Designing a minibinder against a phage terminase small subunit

The target is the small subunit of a P27 family phage terminase, or possibly one domain of it.

Target sequence: MTPAGSFFPHPEGMSEDAAELWRHIVDAHPRGYFQAGDVPLLRAYCEEYARRNRAERMLAEQGEVIETASGAVKRNPWHEVLVNSNSSLSQLATKLRLCVNSRINAKAAGKDDEKPKSKRSGLMFGA

Starting binder sequence: SDEEDEDEEELEELLEEAVERWENLHNQFEEAVFNNGADSEEAKRLYRMVRESLSEILRRAEELSEREKRRQ

Nothing here is measured in a lab: all structures and effects are computer predictions.

Trial 1. L58Y+E68I is predicted to be strongly deleterious relative to the starting design, which serves as the current lead. In the binder's second helix, Leu58 rests against target Gln91 and Lys95, and Glu68 forms a salt bridge with target Arg103. The variant cannot be placed reliably on the target. Crowding by tyrosine or loss of the charge pair could be responsible.

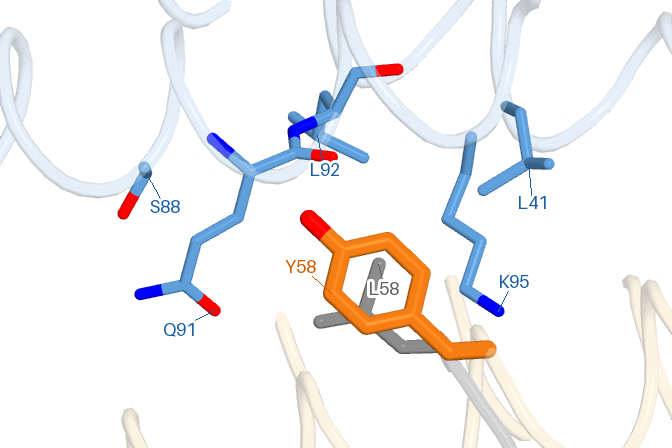
Binder L58Y near target Gln91, Leu92 and Lys95, with the old side chain gray, the new one orange and target residues blue. The close-ups each come from a single predicted structure, whose polar contacts are dashed; the description keeps to bonds found in a majority of the models.

Trial 2. For L64Q, the prediction is deleterious. Leu64, in the binder's second helix, covers target Gly37, and with glutamine the binding arrangement becomes uncertain. Glycine leaves the backbone exposed, and a nonpolar neighbor probably covers that patch better than an amide that needs hydrogen-bond partners.

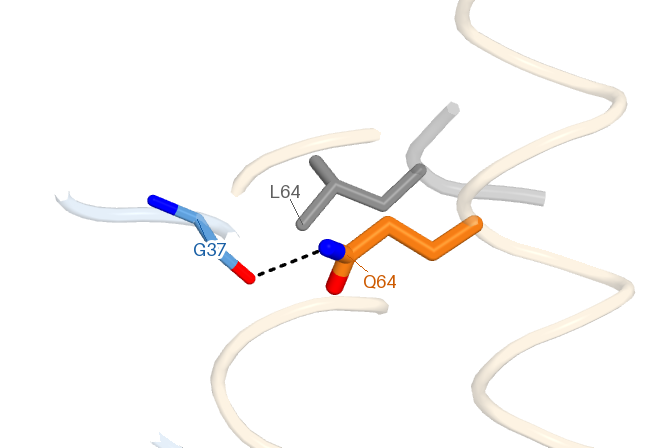
Binder L64Q beside target Gly37.

Trial 3. W22F is predicted to be beneficial and becomes the current lead. Trp22, in the binder's first helix, touches target Ala44, Glu48 and Leu92, while phenylalanine keeps only Glu48. Nearby, binder His26 gains close contact with target Asn84 and Ser85. The smaller ring may let the helix settle more comfortably.

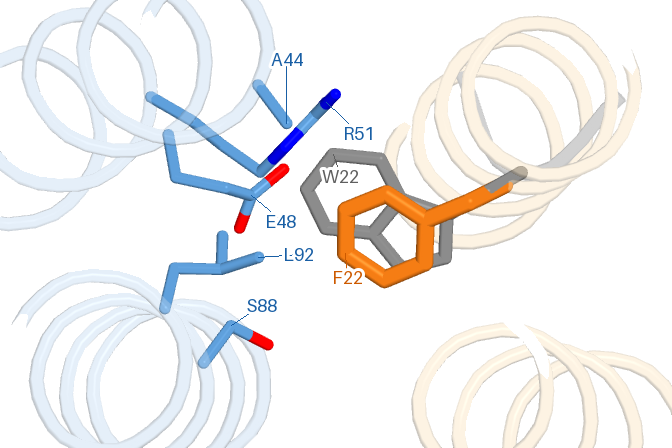
Binder W22F among target Ala44, Glu48 and Leu92.

Trial 4. L15E+E23W+N27Y comes out as strongly deleterious in the prediction. Along the current lead's first helix, Leu15 lies against target Pro40, Glu23 pairs with target Arg43 and touches Glu47, and Asn27 hydrogen-bonds to target Arg51. No dependable complex emerges for the variant. It puts a charge at a nonpolar contact and bulky rings at polar ones, and any of these could hurt.

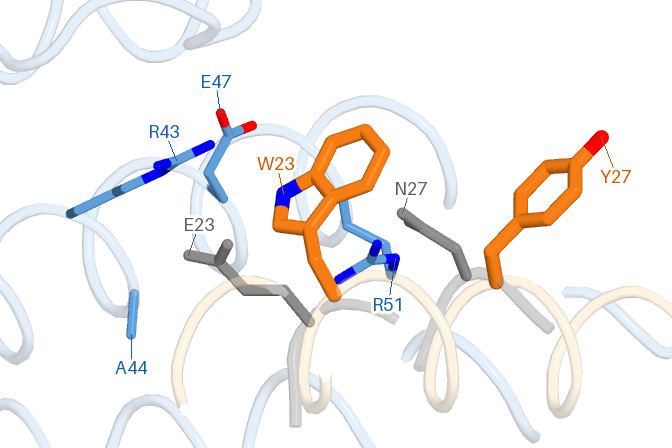
Binder E23W and N27Y near target Arg43, Glu47 and Arg51.

Trial 5. F34I+K69R is predicted to be strongly beneficial, and both substitutions enter the current lead. In the binder's first helix, Phe34 touches target Trp78, whereas the branched isoleucine meets both Pro77 and Trp78. In the second, Lys69 only grazes target Ser102 and Ala106, while arginine hydrogen-bonds to Ser102. Either gain could matter, and the improvement comes despite binder His26 losing its hydrogen bond to target Asn84 and its contact with Ser85.

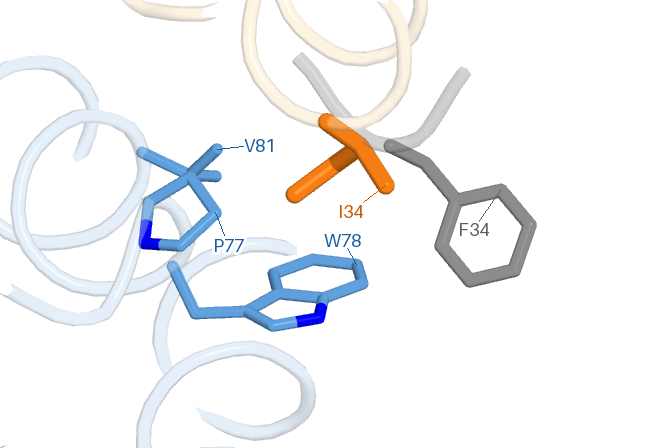
Binder F34I beside target Pro77, Trp78 and Val81.

Trial 6. A strongly deleterious effect is predicted for F22E+V33F+I34Q, and the variant's position on the target is unresolved. Glutamate replaces binder Phe22 beside target Glu48, inviting repulsion. Binder Val33 and Ile34, which cover target Pro77 and Trp78, become bulkier and more polar, respectively. The individual costs cannot be separated.

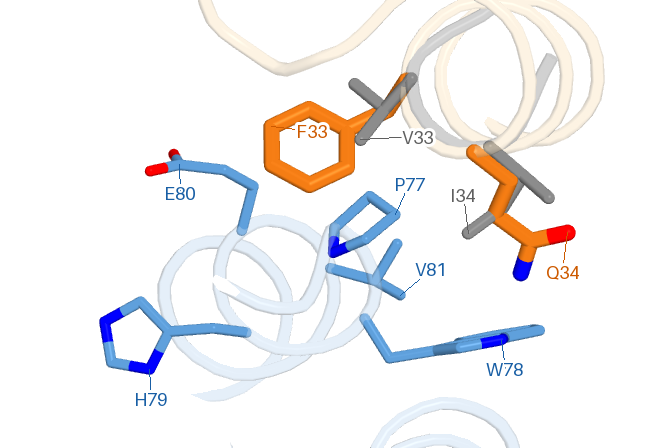
Binder V33F and I34Q, laid onto the earlier design's pose, near target Pro77, Trp78 and Val81.

Trial 7. L15F alone is predicted to be strongly deleterious. Binder Leu15 sits against target Pro40, and phenylalanine leaves no trustworthy model of the complex. Both side chains are hydrophobic, so size or shape is the likely problem.

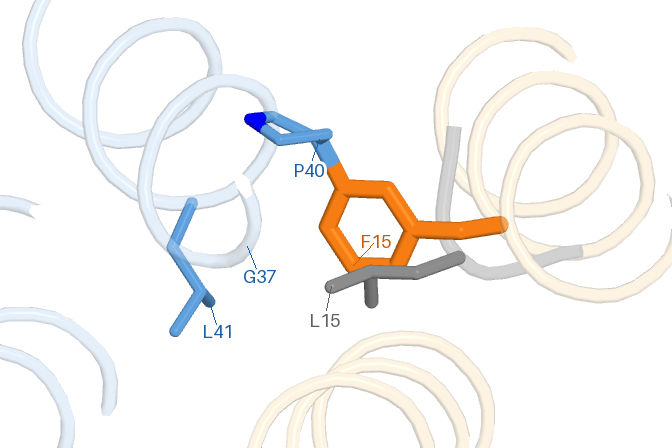
Binder L15F near target Gly37, Pro40 and Leu41.

Trial 8. E12Y+E20D+R51N is predicted to be beneficial, and all three substitutions join the current lead. Early in the binder's first helix, Glu12 just brushes target Ala36, while tyrosine lies against Gly37 and Pro40, and binder Glu16 loses its Pro40 contact. Binder Asp20 preserves the salt bridge to target Arg43, and binder position 51 makes no lasting target contact either way. A ring covering glycine and proline is a plausible source of the gain, though it is not tested alone.

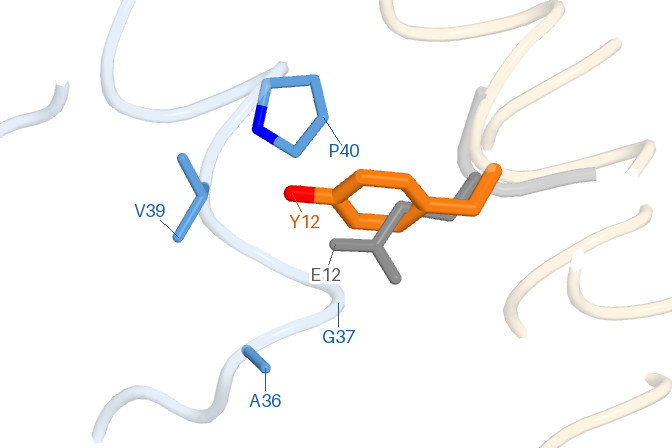
Binder E12Y near target Ala36, Gly37 and Pro40.

Trial 9. With L15I+E62L, the predicted effect is deleterious. Binder Ile15 still meets target Pro40, but leucine at 62, in the second helix, gives up the salt bridge to target Lys95 and hardly reaches it. Binder Ala61 also loses Lys95, although Leu58 gains target Leu92. The lysine may need a polar partner, or isoleucine may fit less well than leucine.

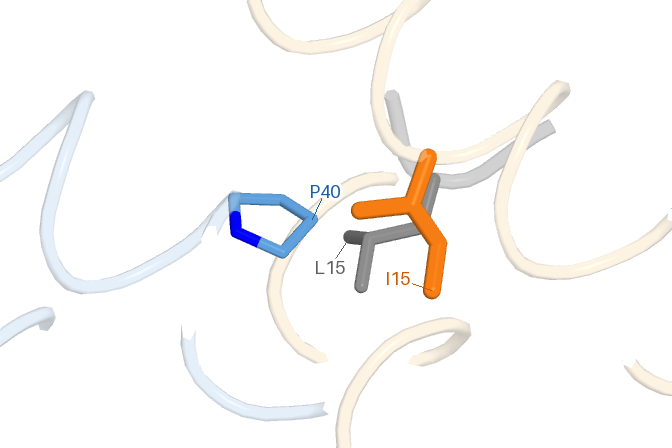
Binder L15I beside target Pro40.

Trial 10. L54F+S65L+Q72N is predicted to be strongly deleterious. Binder Phe54 retains leucine's contacts with target Ser88, Gln91 and Leu92, but Leu65 loses serine's contact with target Cys99, and terminal Asn72 loses a faint approach to target Arg103 and Lys107. Binder Leu58 also leaves target Gln91, and Arg69 loses its hydrogen bond to target Ser102. Added bulk may be levering the second helix away.

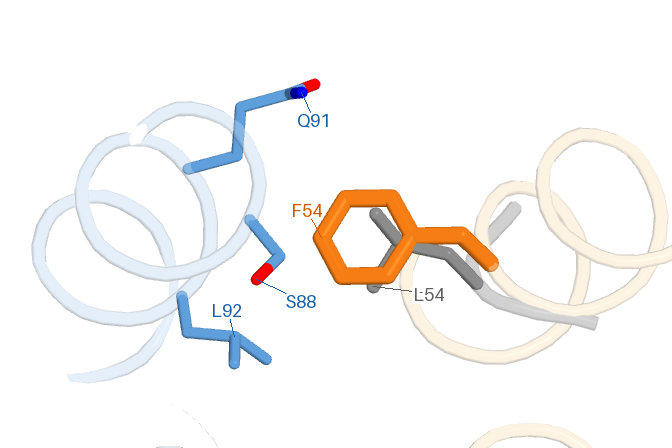
Binder L54F against target Ser88, Gln91 and Leu92.

Trial 11. The prediction for Y12L+V19I+E30F is strongly deleterious, with no credible placement of the binder. The substitutions remove the ring over target Gly37 and Pro40 and enlarge binder Val19, which nestles against target Pro40 and Ala44. They also remove binder Glu30, which touches target Trp78 and Val81 and forms salt bridges with target Arg51 and Arg54. Phenylalanine cannot supply that charge, making it a reasonable but unproven suspect.

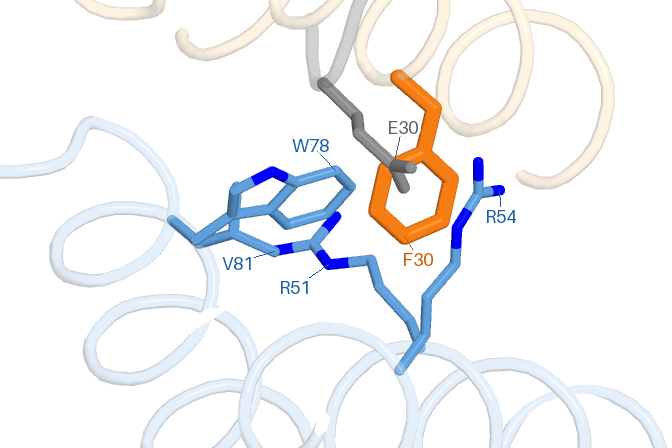
Binder E30F among target Arg51, Arg54, Trp78 and Val81.

Trial 12. H26E is predicted to be neutral and is not kept. Binder His26 hydrogen-bonds to target Glu48 and touches Arg51 and Asn84. Glutamate instead hydrogen-bonds to target Asn84 and Ser88, perhaps offsetting its like charge beside Glu48. Binder Val33 gains target Val81, while Tyr47 loses target Asn84.

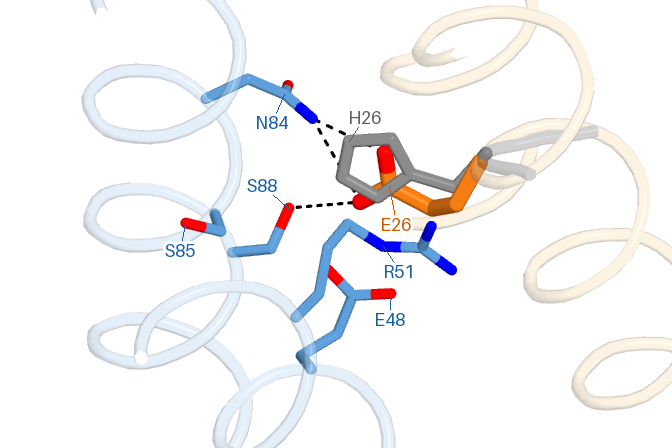
Binder H26E among target Glu48, Arg51, Asn84 and Ser88.

Trial 13. H26F+A38E+E62L is predicted to be strongly deleterious, and the complex cannot be modelled with confidence. Phenylalanine cannot make binder His26's hydrogen bond to target Glu48. Glutamate replaces Ala38, in the binder's loop, next to the like-charged target Glu80, and Leu62 again removes the salt bridge to target Lys95. Each could contribute.

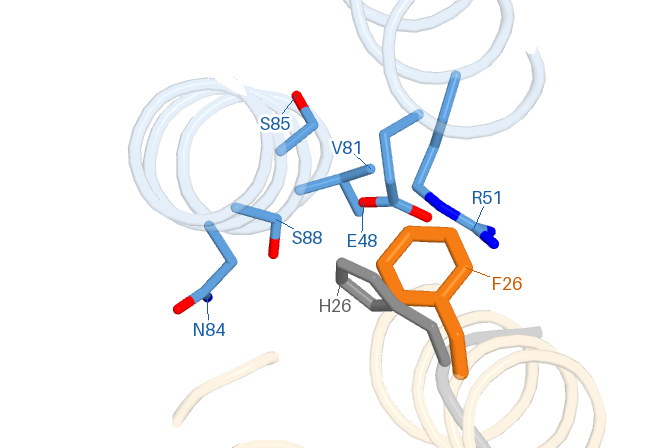
Binder H26F, laid onto the earlier design's pose, near target Glu48, Arg51 and Asn84.

Trial 14. N27D+V33L leaves the current lead in place, with a neutral predicted effect. Binder Asp27 turns a hydrogen bond with target Arg51 into a salt bridge. Binder Leu33 keeps target Glu80 but trades Pro77 for Val81, and binder Ala38 loses Glu80. Gains and losses may simply cancel.

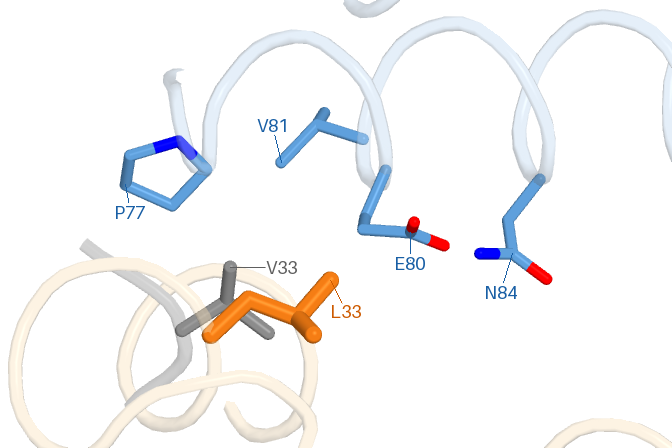
Binder V33L near target Pro77, Glu80 and Val81.

Trial 15. E23L+E68P+R69Q is predicted to be neutral and is set aside. Binder Leu23 removes a like charge beside target Glu47 and touches both Glu47 and Glu48. Binder Pro68 loses glancing contacts with target Gly37 and Arg103, and Gln69 loses the hydrogen bond to target Ser102. That bond may be dispensable, or offset by gains such as binder His26's new hydrogen bond to target Arg51.

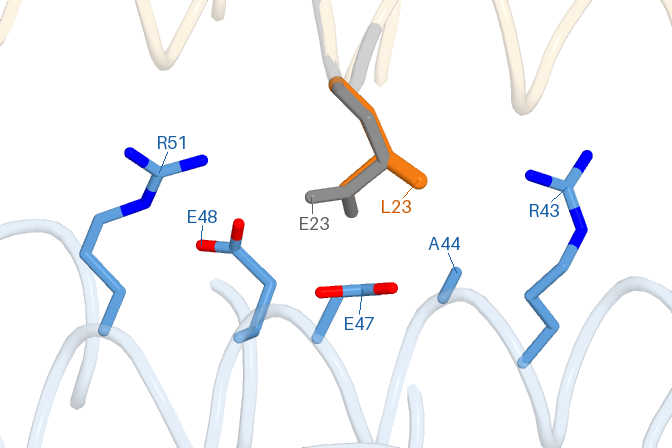
Binder E23L near target Ala44, Glu47 and Glu48.

Trial 16. For H26Q, the prediction is neutral, so histidine stays. Glutamine keeps the hydrogen bond to target Glu48 and adds others to Asn84 and Ser88, but loses contact with target Arg51, and binder Tyr47 leaves Asn84. This site appears to accept various polar side chains without rewarding extra hydrogen bonds.

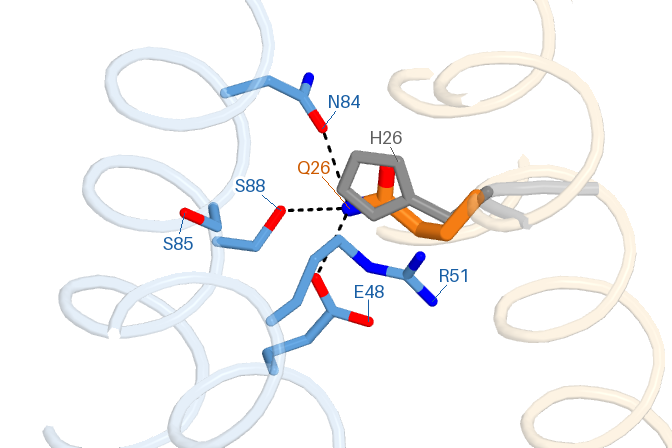
Binder H26Q among target Glu48, Asn84 and Ser88.

Trial 17. E23L+E68I is also predicted to be neutral and is not carried forward. Binder Leu23 now touches target Ala44 and Glu47, Ile68 only skims target Gly37, and binder Arg69 loses its bond to target Ser102. Tolerance of E68I here points toward L58Y as the problem in trial 1, although the surrounding design has since changed.

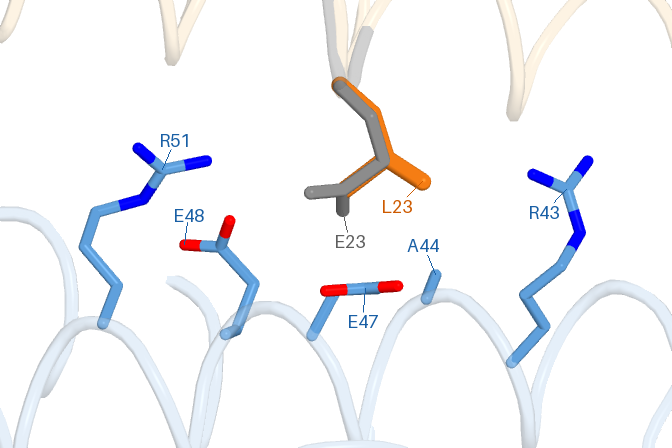
Binder E23L beside target Ala44 and Glu47.

Trial 18. A neutral effect is predicted for E23R+E62T, and the current lead stands. Binder Arg23 forms a salt bridge with target Glu47 and a hydrogen bond to the backbone of target Gly13, but approaches the like-charged target Arg43. Binder Thr62 replaces the salt bridge to target Lys95 with a hydrogen bond, suggesting that a polar partner may suffice there.

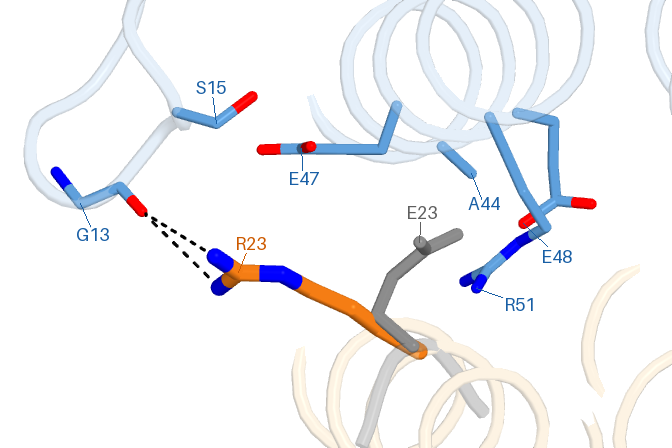
Binder E23R near target Gly13 and Glu47.

The best design overall comes from trial 8 and carries E12Y+E20D+W22F+F34I+R51N+K69R. It has a confidently modelled interface and is predicted to be a large improvement on the start.

Final binder sequence: SDEEDEDEEELYELLEEAVDRFENLHNQFEEAVINNGADSEEAKRLYRMVNESLSEILRRAEELSERERRRQ

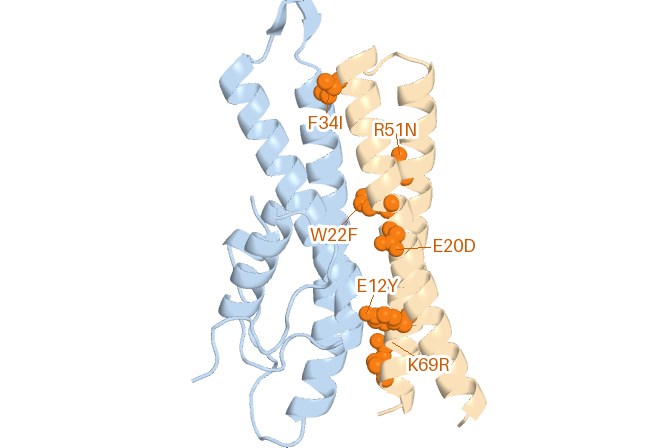
The final complex, with the target pale blue, the binder pale orange and side chains that differ from the start as orange spheres.

For this target, the predictions favor closely fitted nonpolar side chains at both ends of the binder's first helix. Tyr12, Leu15 and Val19 cover the target's Gly37, Pro40 and Ala44 patch, with Leu64 joining from the second helix, while Val33 and Ile34 cover target Pro77 and Trp78. Between them, phenylalanine is preferred to tryptophan at binder position 22. Along the second helix, Leu54, Leu58, Ala61 and Ser65 follow the target surface from Ser88 to Cys99, where extra bulk appears unwelcome.

The favored polar pattern puts acids at binder positions 20 and 30, facing target Arg43 and the Arg51 and Arg54 pair. It also includes histidine, glutamine or glutamate at 26, and glutamate or threonine at 62 for target Lys95. Binder positions 23, 68 and 69 appear more forgiving.

The clearest substitutions to avoid, each predicted to be deleterious alone, are phenylalanine at binder position 15 and glutamine at 64. Replacing the polar residues at 26, 30 or 62 with hydrophobic ones also looks risky, though that evidence comes only from combined substitutions.